Biochemist: A tryptophan stands out among the alanines of a helical patch on our target, a methyltransferase from Bacillota.

The target sequence is: MCNPPYFAEGSGRASESMAVARSETGCTLAEVVAAAAWCLRTGGAFCLVHRPERLAELLSLMVGAGLEPKRLRLVQHRLEKPPSLVLVEGRKGARPGLEVLPALILTGPDGQDTAEVRRIYHREEN

The starting nanobody, numbered sequentially along its chain, is: DVQLVESGGGLVQPGGSLRLSCAASESISRLTAMAWYRQGPGEQRELVAVIFPYDVIKYADSVKGRFTISRDNAKNMVYLLMSNLRPEDTAVYYCNRYAWGPWGQGTQVTVSS

Structural biologist: Every structure and binding verdict here comes from computation, with nothing measured.

Biochemist: True or false: the nanobody with K58V and A99W is predicted to bind less tightly than the start.

Structural biologist: True, far less. CDR2's K58 loses the long chain that lay against target W38, while CDR3's A99, previously grazing the target, becomes bulky. No reliable pose emerges to separate their effects.

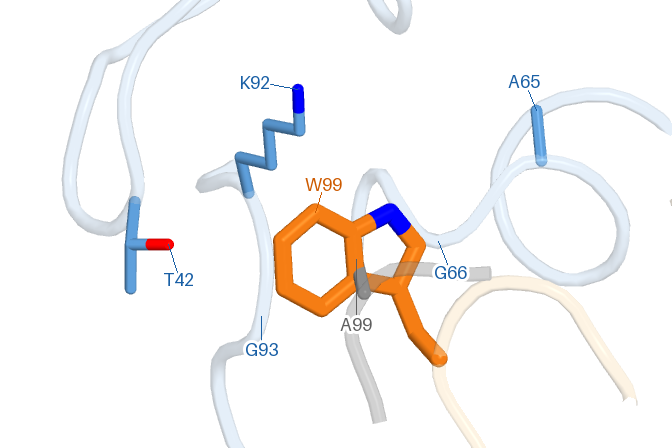
A99W is shown near target G66, K92 and G93, with the old side chain gray, the new orange and target residues blue. In every panel, a dashed line is a polar contact in that particular model; a bond that most other predictions lack is treated as absent in the text.

Biochemist: Do T32V, Y54D and Y59N make the modelled association less stable?

Structural biologist: Yes, much less, with no dependable placement. T32 and Y59 only skim the target, but Y54 covers target A30 and L61, where a charged aspartate plausibly fits poorly.

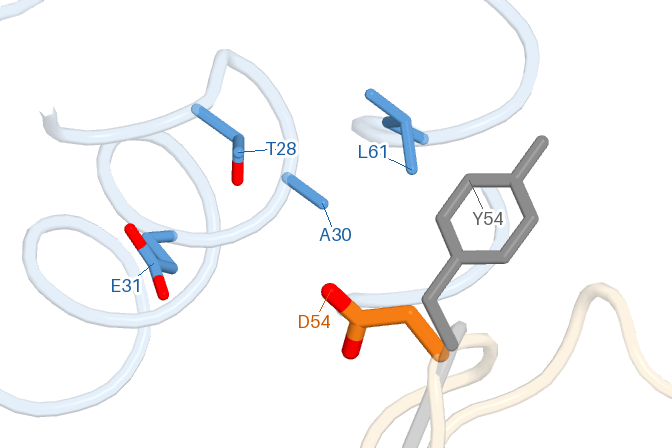
Y54D is overlaid on the earlier pose near target A30 and L61.

Biochemist: Do P53Y and Y98R improve predicted binding?

Structural biologist: No, it declines sharply, leaving the pose uncertain. P53 rested on target L61. CDR3's Y98 lay against target A37 and K92, hydrogen-bonding to both, a combination arginine may not reproduce.

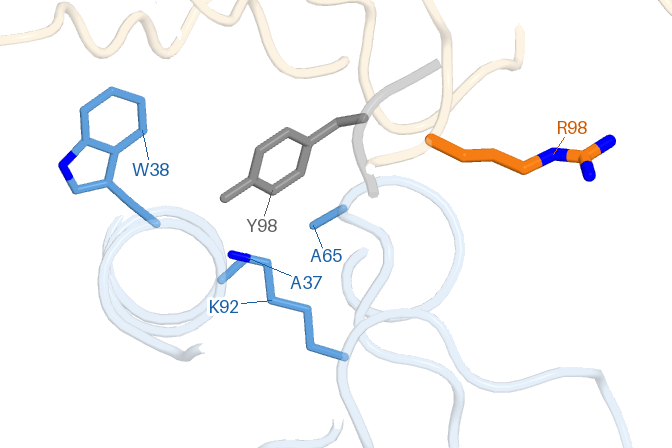
Y98R is overlaid on the earlier pose near target A37 and K92.

Biochemist: True or false: F52I, Y59L and Y98R loosen predicted binding.

Structural biologist: True, greatly, and no clear pose remains. CDR2's F52 sat among target A34, A37, W38 and A65. Small alanines probably leave room for a broad ring, though three aromatics disappear together here.

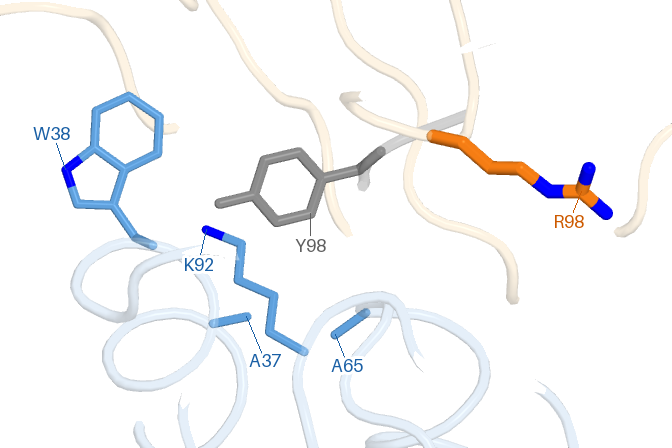
Y98R is superimposed on the earlier pose beside target W38 and A65.

Biochemist: Do V50R and V56I destabilize the modelled complex?

Structural biologist: Yes, severely. In CDR2, V50 touched target W38, and V56 met target A30, E31 and A34. Larger side chains may crowd that helix, but the new geometry is unresolved.

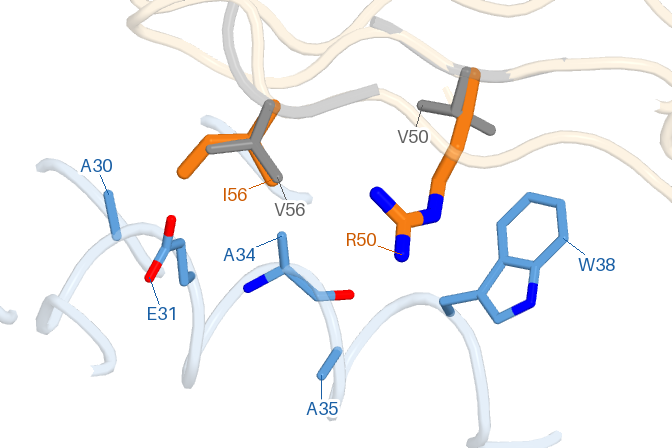
V50R and V56I are overlaid on the earlier pose near target E31, A34 and W38.

Biochemist: Is binding expected to improve with F52K, P53S and K58P?

Structural biologist: No, it falls steeply, without a credible pose. Charge replaces the ring beside target W38, the proline against target L61 goes, and a new proline may distort the nanobody's strand.

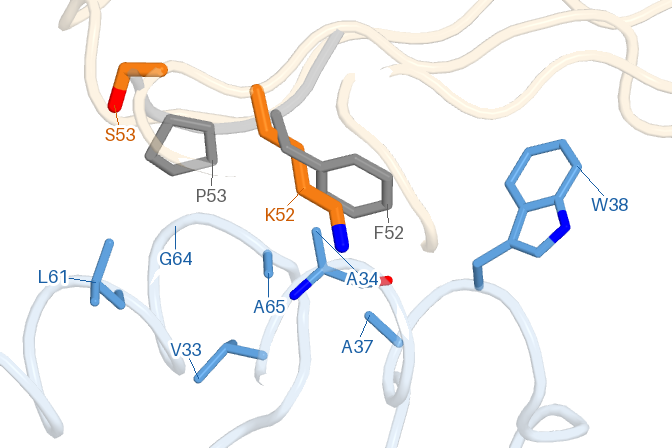
F52K and P53S are overlaid on the earlier pose near target W38 and L61.

Biochemist: True or false: Y54L with Y59T weakens predicted binding.

Structural biologist: False; it tightens, making this the current lead. L54 keeps the contacts with target A30 and L61, so an aliphatic side chain apparently suffices. T59, like the tyrosine, only brushes target W38. Meanwhile, P53 shifts from target L61 to A65, and K58 gains target A35.

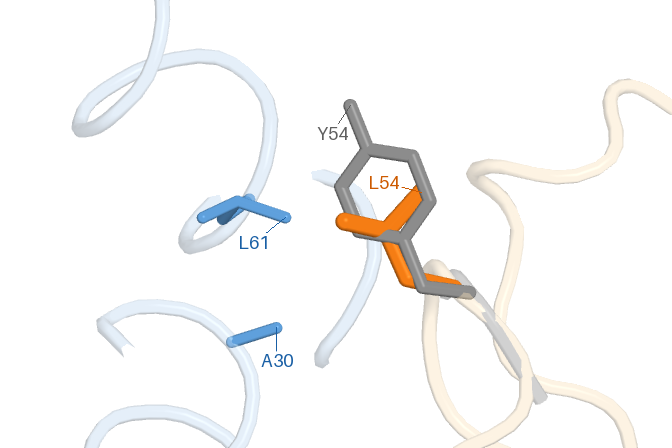
Y54L is shown beside target A30 and L61.

Biochemist: Does adding R30S, L31G and V50A make the modelled association less stable?

Structural biologist: No, more stable, and all three carry forward. In CDR1, position 30 still makes no steady contact, and G31 grazes only target G64, where leucine also brushed S60 and L61. A50 retains target W38. Y98 gains packing and a hydrogen bond to that tryptophan's backbone, and A99 reaches target K92. Trimming may let the nanobody settle closer.

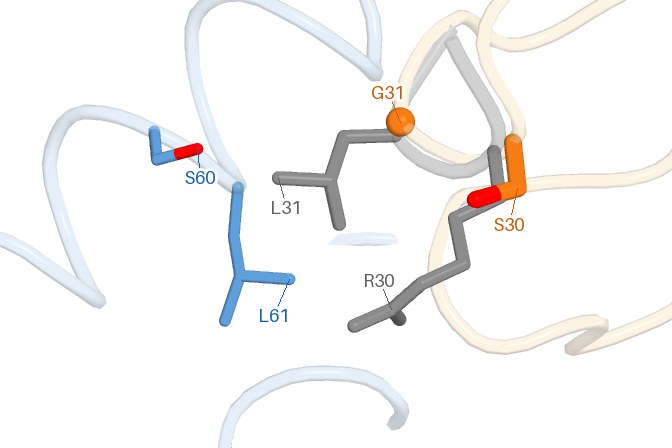
L31G and R30S are shown near target S60 and L61.

Biochemist: Against the current lead, do A33V, L54F and K58V improve predicted binding?

Structural biologist: No, it drops heavily, with no trustworthy pose. CDR1's A33 shared a backbone-to-backbone hydrogen bond with target G64, which added bulk could disturb. However, L54 on target A30 and K58 on target A35 and W38 also change.

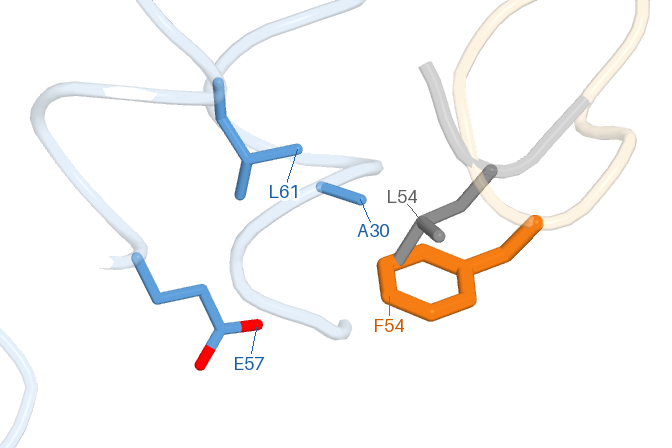
L54F is shown near target A30, E57 and L61.

Biochemist: True or false: A33D, F52A and Y98G reduce computed affinity.

Structural biologist: True, drastically, and the placement becomes uncertain. Both rings against target A37 and W38 vanish, along with Y98's hydrogen bonds, while a charge arrives at the position facing target G64.

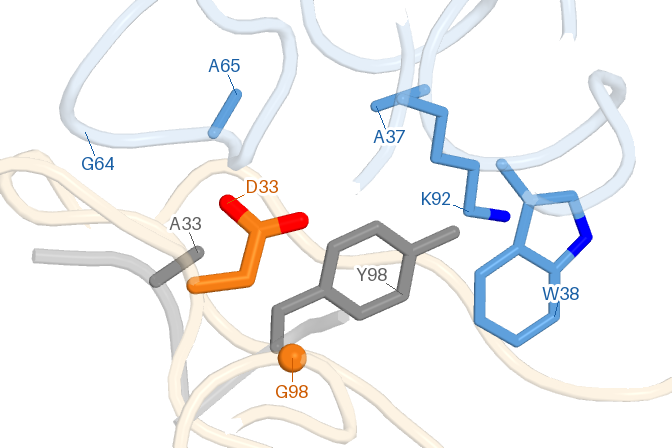
Y98G and A33D are overlaid on the earlier pose near target A37, G64 and K92.

Biochemist: Do K58V, T59F and Y98Q destabilize the predicted complex?

Structural biologist: Yes, greatly, leaving no convincing pose. T59 hardly touched the target, so the likelier causes are shortening K58 beside target A35 and W38, or removing Y98's ring.

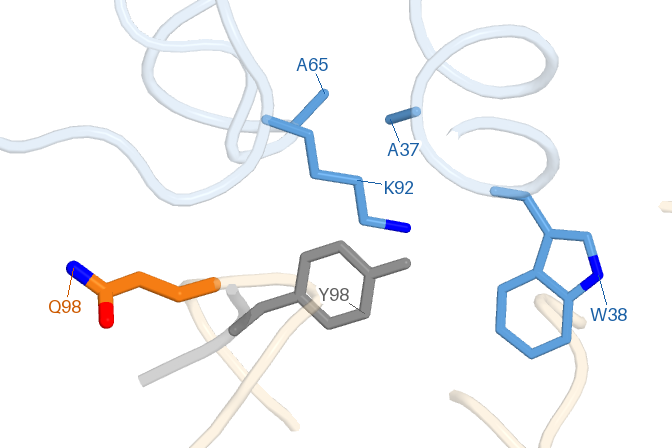
Y98Q is shown near target A37, W38 and K92.

Biochemist: Does modelled binding improve with G31N, T59F and A99I?

Structural biologist: Yes, and this becomes the current lead. N31 hydrogen-bonds to the backbone of target S60, a contact glycine lacked. I99 spreads from target K92 onto G66 and G93, whose lack of side chains probably leaves it room. F59 stays peripheral, and Y98 loses its hydrogen bond to target W38. No mutation earns the credit alone.

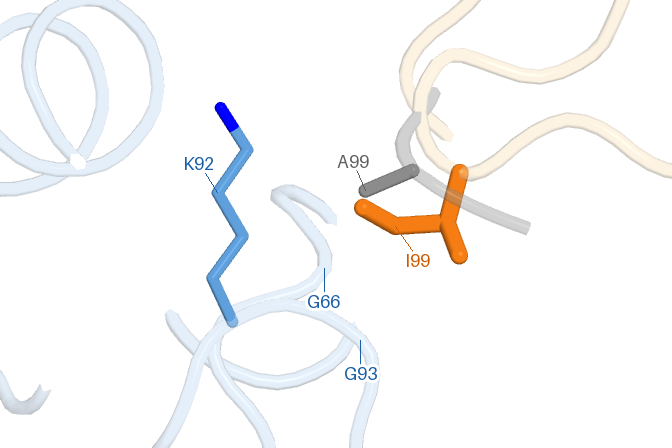
A99I is shown beside target G66, K92 and G93.

Biochemist: True or false: N31L, F52V and L54T weaken predicted binding relative to the current lead.

Structural biologist: True, by a wide margin, with the pose unresolved. Leucine's side chain cannot hydrogen-bond to target S60, valine offers target W38 less surface, and threonine brings polarity toward target A30 and L61.

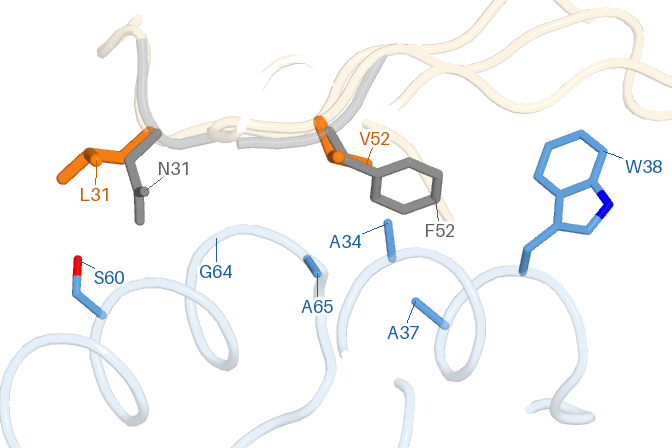
N31L and F52V are overlaid on the earlier pose near target W38 and S60.

Biochemist: Do N31P and P53V make the computed association less stable?

Structural biologist: Yes, far less. The amide bonding to target S60 goes, as does the proline against target G64 and A65. Both loops might change shape, but no reliable pose shows how.

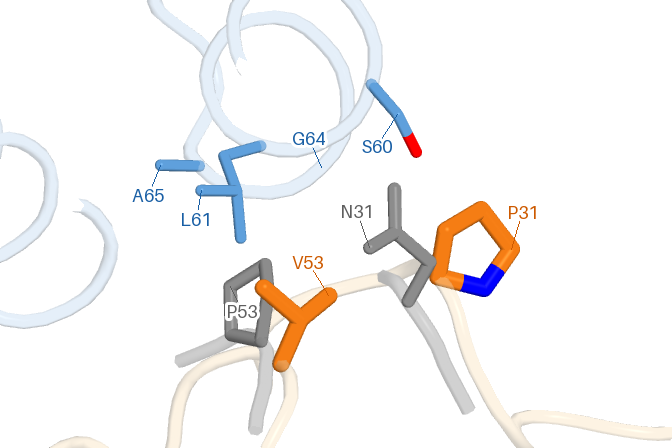
N31P and P53V are shown near target S60, G64 and A65.

Biochemist: Do N31L, Y98Q and I99N improve expected binding?

Structural biologist: No, it declines, though this round retains a pose. L31 loses the hydrogen bond to target S60, and Q98 merely skims target A37 and K92. N99 gives up isoleucine's packing and just brushes target T42.

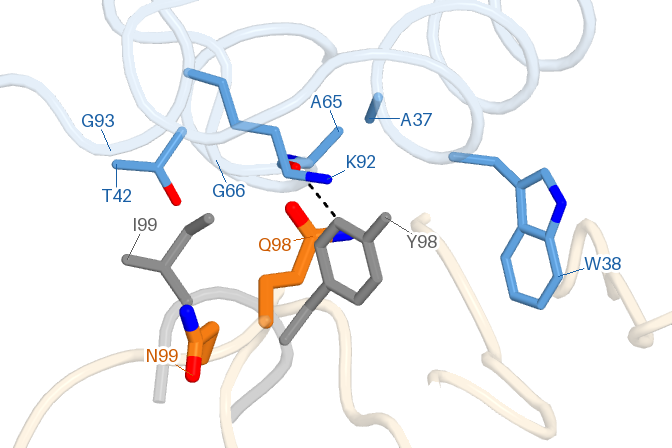
Y98Q and I99N are shown near target A37, T42 and K92.

Biochemist: True or false: N31S with F52L lowers predicted affinity.

Structural biologist: True, sharply, without a settled pose. Serine may be too short to reach target S60, and leucine, although hydrophobic, lacks the flat ring that met target W38.

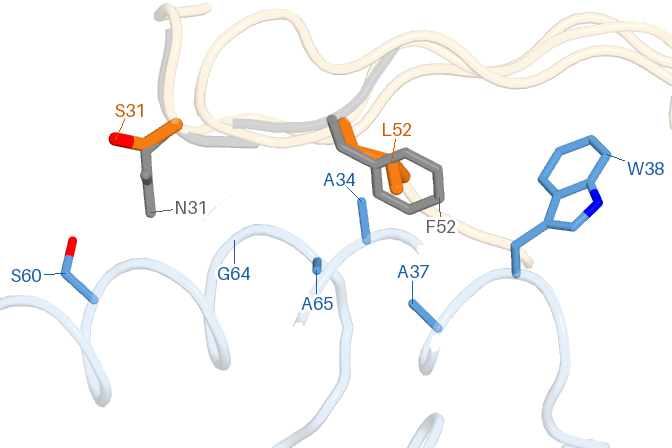
F52L and N31S are overlaid on the earlier pose near target W38 and S60.

Biochemist: Which design comes out best?

Structural biologist: The one from round twelve, confidently modelled and predicted to bind far better than the start. It carries R30S, L31N, V50A, Y54L, Y59F and A99I.

Its sequence is: DVQLVESGGGLVQPGGSLRLSCAASESISSNTAMAWYRQGPGEQRELVAAIFPLDVIKFADSVKGRFTISRDNAKNMVYLLMSNLRPEDTAVYYCNRYIWGPWGQGTQVTVSS

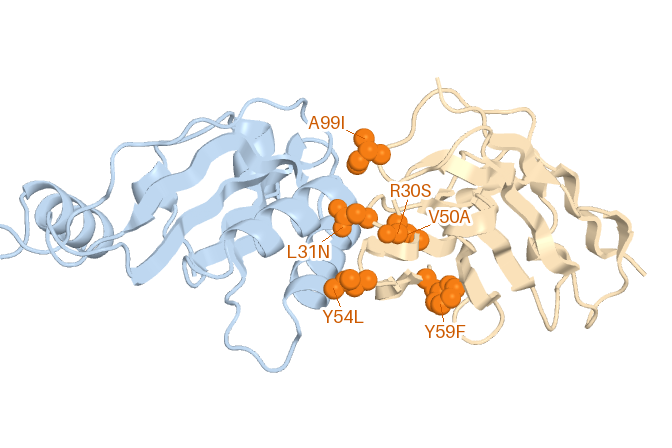
The final complex shows the target in pale blue and the nanobody in pale orange, with changed side chains as orange spheres.

Biochemist: What does this target want from a binder?

Structural biologist: The predictions favor surrounding target W38 with framework L47, a small A50, the long chain of K58, and aromatic F52 and Y98, with the tyrosine also hydrogen-bonding to target K92 and the A37 backbone. They favor aliphatic residues at nanobody positions 54, 56 and 99, proline at 53, and hydrogen bonds from N31 and A33 to the target's backbone. Nanobody position 59 appears tolerant.

They disfavor putting charge into the nonpolar contacts, enlarging A33, shortening K58, or replacing F52 or Y98. Because every round changes several residues, these preferences remain inferences from combinations.